# Minibinder mutations against a LAGLIDADG domain protein

The target was the homing endonuclease LAGLIDADG domain-containing protein from Hadesarchaea archaeon B3_Hades.

Target sequence: MKALTGYEQGFLEGVIDGEGHLYAYESRQQKKWTHWHVGLSIANNSKKLLEKVEQIVGKGSWICKNGKSWELRYSSNTLRWLLPQLNLIVNREKKEKILKILSILKHGRNRFTPSYDNRIRAILSIKSP

Starting minibinder: HLRKEYEEDAKELIKKFNKLHKEYQETEKEIKKLEKEVEANPGDKKLEKRLKRYEKIQSRMSYMLTDMQDLIEDYKEAINQ

Modelled complex:
Amino acid sequence: MKALTGYEQGFLEGVIDGEGHLYAYESRQQKKWTHWHVGLSIANNSKKLLEKVEQIVGKGSWICKNGKSWELRYSSNTLRWLLPQLNLIVNREKKEKILKILSILKHGRNRFTPSYDNRIRAILSIKSP
Amino acid sequence: HLRKEYEEDAKELIKKFNKLHKEYQETEKEIKKLEKEVEANPGDKKLEKRLKRYEKIQSRMSYMLTDMQDLIEDYKEAINQ
């Protein structure tokens, strides 16, 4: 867990609003239950930009090429401490939804049951057209 | 008895993570070989498409590894509760 400087906040806010994608989706795990994958993906033609993000945030996924661009991903555990420190403009609504989902996933003792799935689907389906 | 189920699921997931991570490293070696072949054969679109396919596969592995790591941490928290 890290407290960001004002420079680091401004840099990340610009990168995430311009190049970032906050996502939440379900996947099937071990044929037993659904798991929710919540994270941030940043894609850019400059690998150096993503390396700078890693210098600030810390290690994420391995930086990999995907087509003409490079991609870096951060999982829910990073987002729990990172997102509250960022004042996003383009992604403000999505950030708020992601933080609600992360609260459900962390505080629910029954996070591996269908009841939390319906709550997350409701949060995601409330998005503006 | 639910805690024991979580512990067994976590152990199995860690084994799958380690296997996939090894496959990721092997895929990275193949990508480096393909990069050299593409550089040596400029304009060969078959080689370029093969390289892009492998890069896409590695990117999917990276995504899966990150999600598995996050899930492993979730199991650890559930076990400690």

All structures and binding effects described here were computed from models of the complex, and none was measured.

## Near the target's Lys32 and His107

Our calculations indicated that D9A was neutral toward complex formation. Asp9, on the binder's helix 1, had formed a salt bridge with target Lys32, whereas alanine only grazed target Trp33. Binder Leu71 also lost its contact with Trp33. The salt bridge seemed dispensable here, and the starting design remained the incumbent.

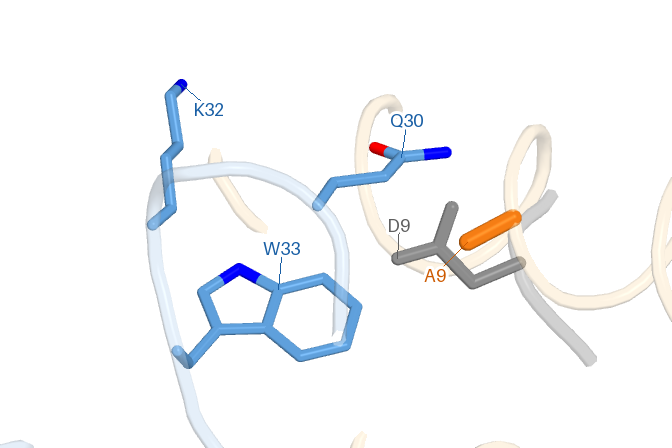
D9A near target Gln30, Lys32 and Trp33, with the old side chain in gray, the new one in orange and target residues in blue. The close-ups each come from a single predicted structure, whose polar contacts are dashed; the discussion ignores those that don't recur across predictions.

The binder carrying E77L matched the incumbent in predicted binding. On helix 2, Glu77 had hardly reached target Lys106, while leucine rested against target His107. Elsewhere some contacts formed, including a salt bridge from binder Glu5 to target Lys32, and others disappeared, including a hydrogen bond from binder Asp67 to target His37. The exchange brought no net benefit, and Glu77 stayed.

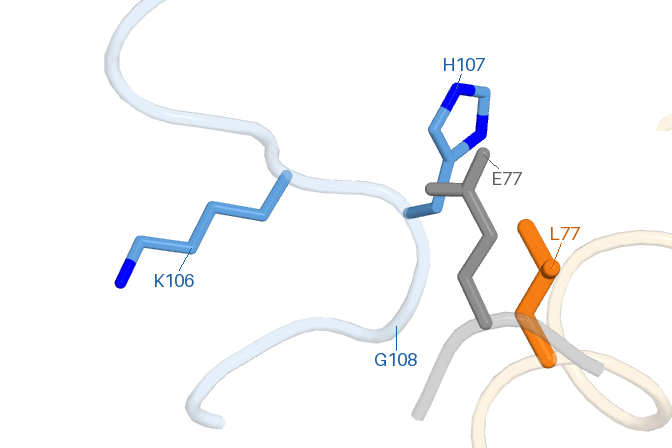
E77L beside target Lys106, His107 and Gly108.

## The target's strands and the binder's tail

With Y63Q in place, predicted binding stayed level. Tyr63, on binder helix 2, had hydrogen-bonded to target Tyr25 and lain against both Tyr25 and Arg73. Glutamine kept only the Arg73 contact. The ring and its hydrogen bond appeared replaceable, though new contacts elsewhere may have compensated. The mutation was not kept.

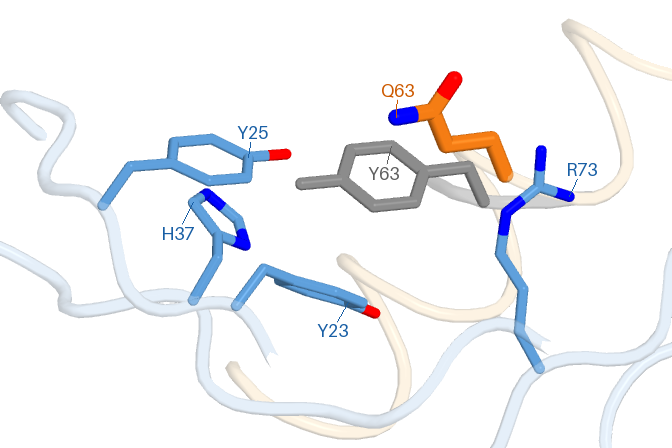
Y63Q among target Tyr23, Tyr25, His37 and Arg73.

With Y24F, the models suggested, the binder may well hold the target more avidly. Both rings, on helix 1, packed against target Trp62 and Cys64. Removing the hydroxyl plausibly suited this nonpolar patch, since a polar group is costly to bury without a partner. Binder Glu5 also gained a salt bridge to target Lys32, and binder Asp74 a hydrogen bond to target His35. This mutant became the incumbent.

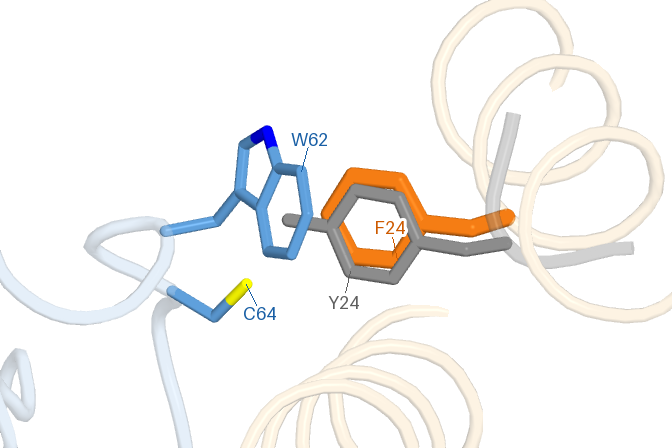
Y24F against target Trp62 and Cys64.

The E55Y mutant, modelled in complex with the target, was seemingly a weaker binder. At this helix 2 position, glutamate and tyrosine both leaned on target Lys65, so the local contacts did not explain the drop. Farther away, binder Glu5, Tyr6 and Leu71 lost their contacts with target Lys32, Phe112 and Gln29, respectively. Glu55 was retained.

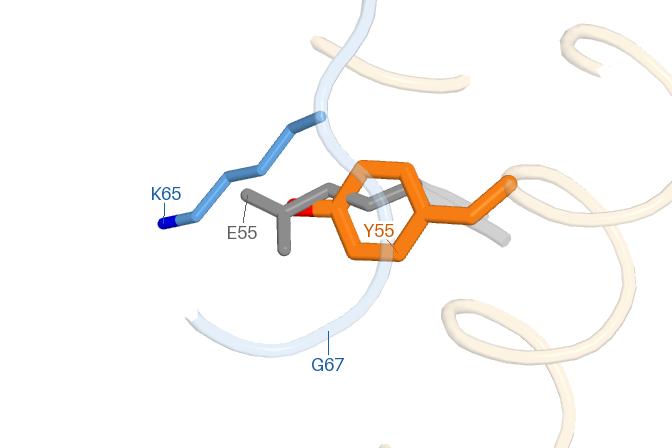
E55Y near target Lys65 and Gly67.

Between the incumbent and the Y63W mutant, neither was predicted to bind better. In the incumbent's model, binder Tyr63 hydrogen-bonded to target Glu71 and packed against Glu71 and Arg73. Tryptophan, like glutamine before it, touched only Arg73. A larger ring apparently offered nothing extra beside these charged residues, so the incumbent stood.

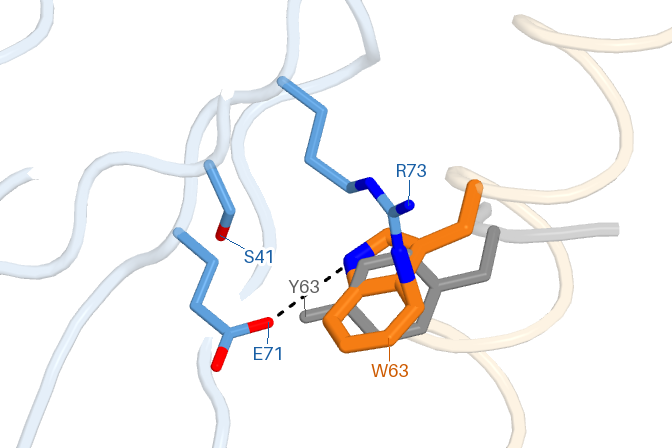
Y63W near target Ser41, Glu71 and Arg73.

Q81N was computed to neither favor nor disfavor complex formation. Gln81, at the binder's C-terminus, had rested on target Arg109, and the shorter asparagine made no lasting contact with the target. This peripheral contact probably contributed little. The mutation was dropped.

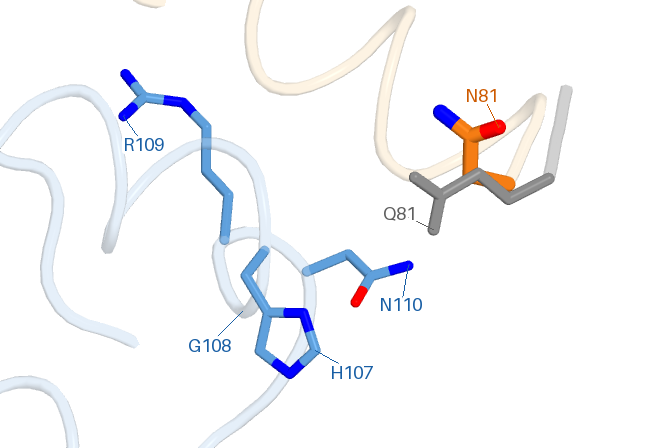
Q81N beside target His107, Gly108, Arg109 and Asn110.

## Around the target's Cys64 and Glu71

The binder carrying S59L and Y63R together outperformed the incumbent in predicted binding. On helix 2, Ser59 had touched only target Asn66, whereas leucine spread across Cys64, Asn66 and Glu71. One turn along, binder Arg63 replaced the tyrosine's hydrogen bond to target Glu71 with a salt bridge, while still lying against target Arg73 despite their like charges. Broader packing and charge pairing could both have helped, and this mutant alone could not separate them. Both mutations were carried forward.

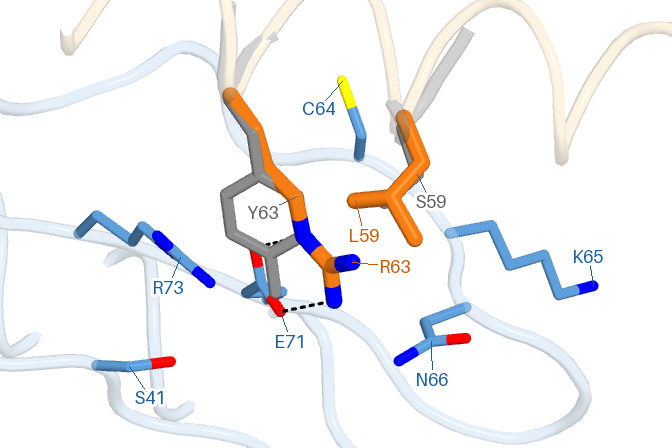
S59L and Y63R facing target Cys64, Asn66, Glu71 and Arg73.

With L59Q in place, predicted binding fell. Glutamine still touched target Cys64 and Asn66 and added a hydrogen bond to Asn66, but it lost leucine's packing on target Glu71. The site seemed to value nonpolar coverage above an extra hydrogen bond, which has to compete with water. Leu59 stayed.

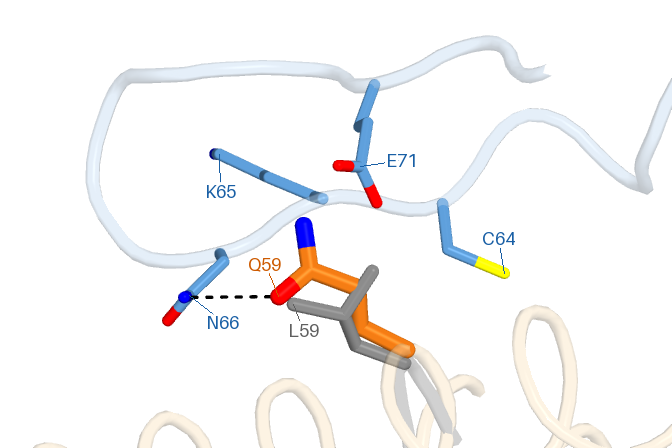
L59Q near target Cys64, Lys65, Asn66 and Glu71.

With the reversion F24Y, the binder was expected to hold the target less avidly. The ring still met target Trp62 and Cys64, although binder Asp70 lost a salt bridge to target Arg111. Phenylalanine had now been preferred in both directions, supporting the inference that the hydroxyl was unwelcome on this patch. Phe24 was kept.

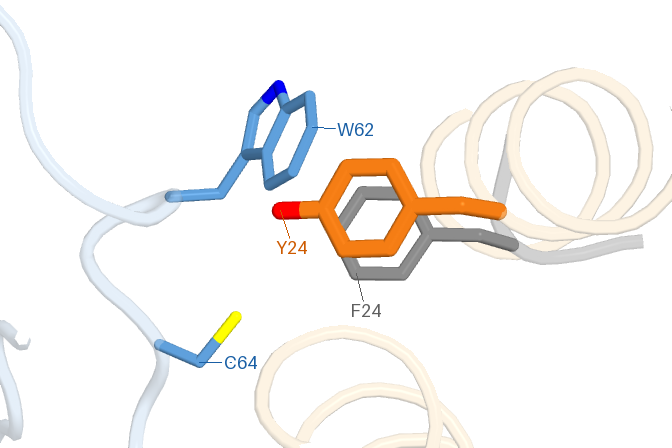
F24Y against target Trp62 and Cys64.

Modelled with the target, the Q58M mutant was seemingly no different as a binder. Glutamine and methionine, flexible side chains of similar size, both packed from helix 2 onto target Cys64, and the nonpolar one brought no evident advantage. The salt bridge from binder Asp70 to target Arg111 vanished here too, so its loss was unlikely to explain the F24Y result by itself. The incumbent was unchanged.

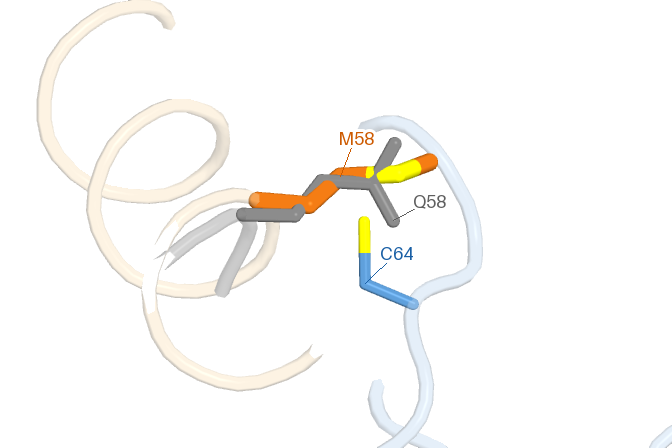
Q58M beside target Cys64.

## The target's Arg111, Lys32 and Trp33 region

Of the incumbent and the D74S mutant, the better predicted binder was the mutant. Asp74, on helix 2, had formed a salt bridge with target Arg111 and a hydrogen bond with target His35. Serine packed against Arg111 and hydrogen-bonded to it, while binder Asp70 picked up a hydrogen bond to His35. A small neutral group may have supplied a polar contact more cheaply than a carboxylate, which must shed tightly held water and here sat one turn from Asp70. D74S was adopted.

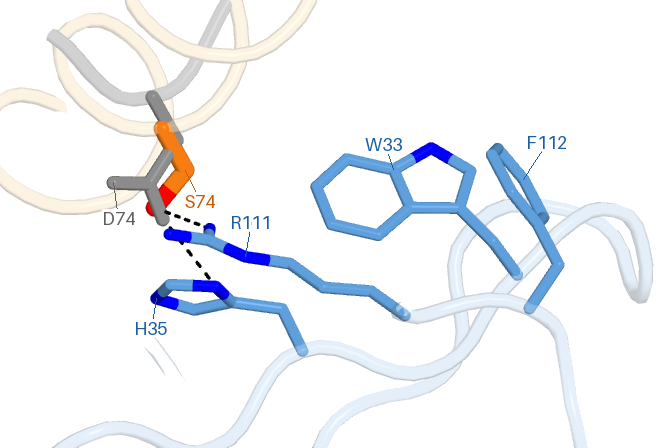
D74S among target Trp33, His35, Arg111 and Phe112.

Our calculations indicated that E5V combined with Q58F strongly disfavored complex formation. Binder Glu5, on helix 1, had formed a salt bridge with target Lys32, and binder Gln58 had rested on target Cys64. The mutant could not be placed reliably on the target, so its contacts were unknown. Valine could not supply the charge pair, and a rigid ring may have fitted poorly where methionine had been tolerated, but neither mutation could be blamed alone. Both were discarded.

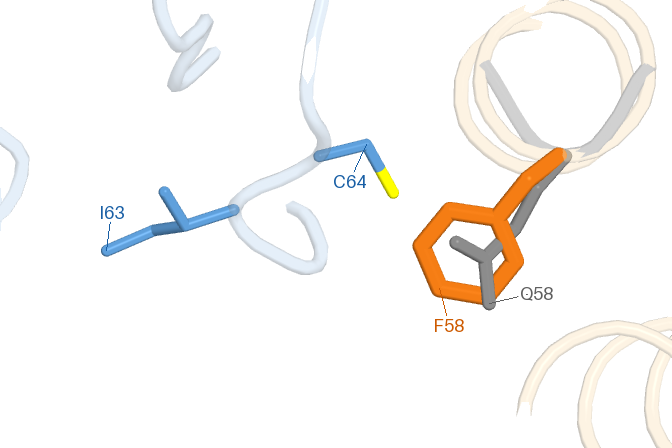
Q58F near target Ile63 and Cys64, with the mutant laid onto the earlier design's pose.

The binder carrying T66Q and Y75S, both on helix 2, fell far short of the incumbent in predicted binding. Thr66 had only brushed target Ser61, and glutamine hydrogen-bonded to target Arg73. Tyr75 had packed against and hydrogen-bonded to target Trp33, while serine kept no stable contact. The binder shifted on the target, and its Glu5, Asp70 and Leu71 lost contacts with target Lys32, Ser75 and Trp33, respectively. Loss of an aromatic anchor was a plausible cause, although the glutamine may have shared responsibility. Neither mutation was kept.

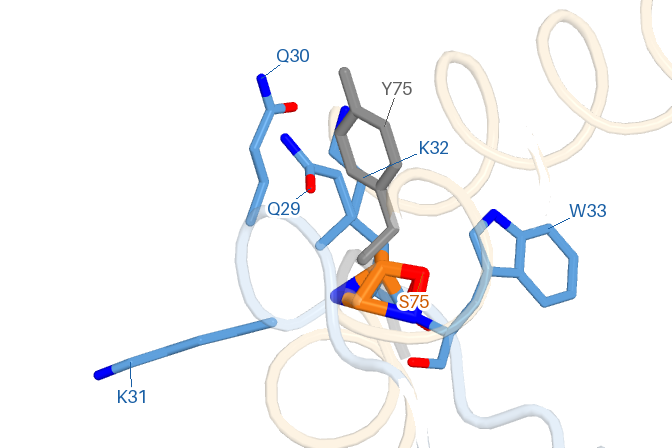
Y75S near target Gln29, Lys32 and Trp33, with the old binder laid onto the new pose.

With D9A placed in the current incumbent, predicted binding rose. Binder Asp9 again gave up its salt bridge to target Lys32, and alanine just skimmed target Gln30. Meanwhile binder Tyr6 gained packing on target Trp33, binder Ser62 on target Cys64, and binder Leu71 moved from Trp33 to target Phe112. The smaller residue may have let the helices settle differently, with binder Glu5 already available to pair with Lys32. Since D9A had been neutral in the starting design, its benefit apparently depended on the intervening mutations. It was carried forward.

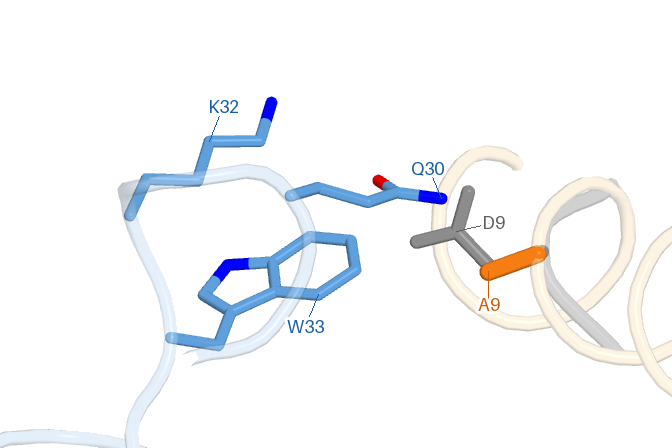
D9A near target Gln30, Lys32 and Trp33.

## Binder helix 2 along the target's strands

With E55Y in this background, the models suggested the binder may well hold the target just as before. Tyrosine again took over glutamate's packing on target Lys65, this time without the distant losses. The earlier penalty therefore seemed to depend on context, and the ring had helped in neither setting. Glu55 remained.

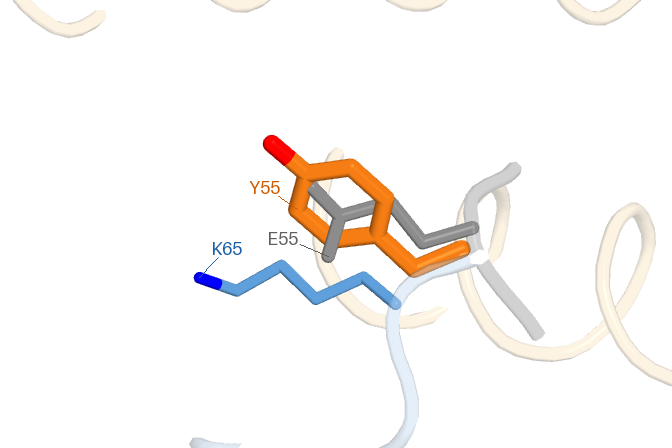
E55Y beside target Lys65.

The R63Y mutant, modelled in complex with the target, was seemingly a far weaker binder. Tyrosine packed on target Glu71 and Arg73, but offered Glu71 only a hydrogen bond in place of the salt bridge. Binder Leu59, Ser62 and Ser74 also lost contacts with target Glu71, Cys64 and His35, respectively. This reversion isolated the value of Arg63 in this background. Because tyrosine, glutamine and tryptophan had performed alike earlier, positive charge was the likeliest advantage. Arg63 stayed.

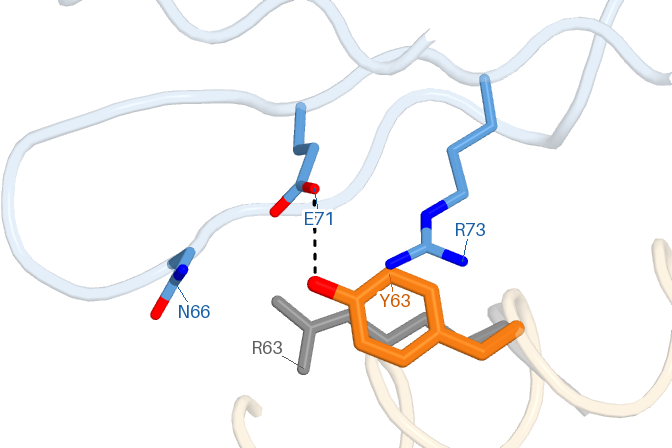
R63Y facing target Asn66, Glu71 and Arg73.

Of the incumbent and the T66L mutant, the calculations favored the mutant as a binder. Thr66 had made only glancing contact with target Ser61 and Arg73, whereas leucine packed against both and reached target Tyr74 and Ser75. It probably filled space that threonine had left open, and leucine also suits a helix better. The gain came despite the loss of binder Ser62's contact with target Cys64 and binder Glu73's hydrogen bond to target Asn77. T66L joined the incumbent.

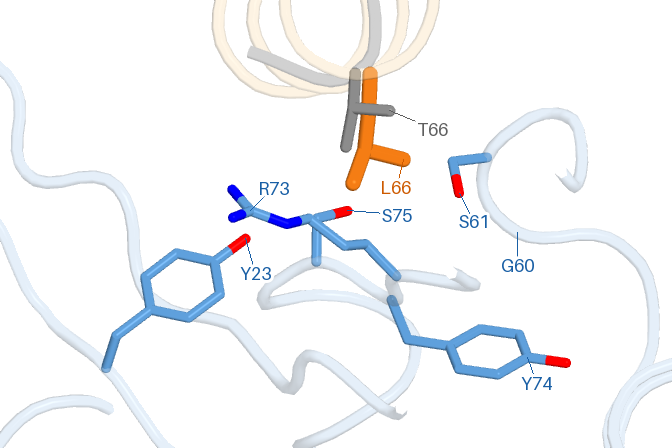
T66L among target Ser61, Arg73, Tyr74 and Ser75.

Our calculations indicated that L65M together with D70G strongly disfavored complex formation. Binder Leu65 had packed on target Trp62, and binder Asp70 had hydrogen-bonded to target His37 and Ser76 while resting on Ser75. The mutant yielded no trustworthy arrangement of the complex. Glycine could not make those side-chain bonds and tends to destabilize helices, but methionine might also have disturbed the packing on Trp62. The effects could not be separated, and both mutations were rejected.

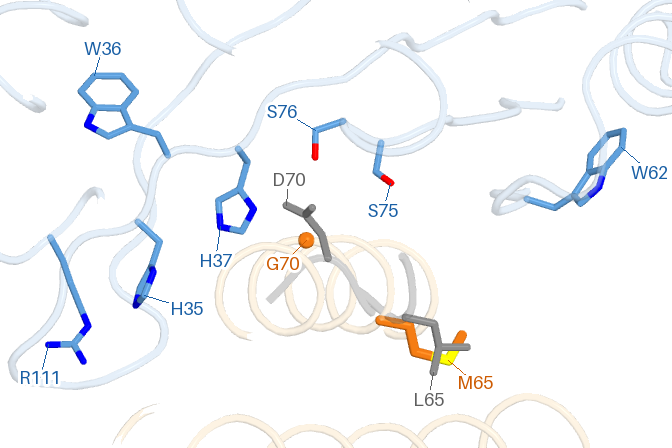
L65M and D70G near target His37, Trp62, Ser75 and Ser76.

## What the predictions favored at this interface

The best design carried D9A, Y24F, S59L, Y63R, T66L and D74S. It was predicted to bind far better than the starting design, with a confidently modelled interface.

Final minibinder: HLRKEYEEAAKELIKKFNKLHKEFQETEKEIKKLEKEVEANPGDKKLEKRLKRYEKIQLRMSRMLLDMQDLIESYKEAINQ

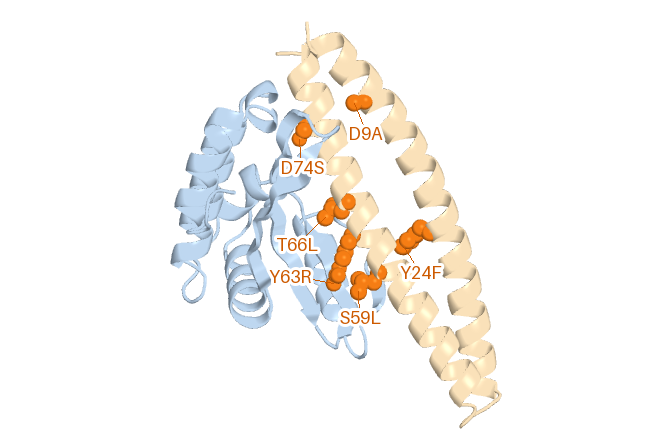
The final complex, with the target in pale blue, the binder in pale orange and the side chains that differ from the start as orange spheres.

The predictions favored nonpolar packing on the target's strands: binder Phe24 on target Trp62 and Cys64, binder Leu59 across target Cys64, Asn66 and Glu71, and binder Leu66 against target Ser61 and Arg73 to Ser75. Charge was most clearly useful at binder position 63, where arginine paired with target Glu71. Small neutral residues were preferred to aspartate at position 74, beside target His35 and Arg111, and, depending on background, at position 9.

Binder Glu5 paired with target Lys32, Leu65 on target Trp62, Asp70 bonded to target His37 and Ser76, and Tyr75 on target Trp33 and Phe112 all looked worth preserving, though each had been changed only in a double mutant. The substitutions tried at binder positions 55, 58, 77 and 81 brought no gain. The models argued against adding a hydroxyl to the ring at 24, putting glutamine at 59, or trading the charge at 63 for an aromatic ring.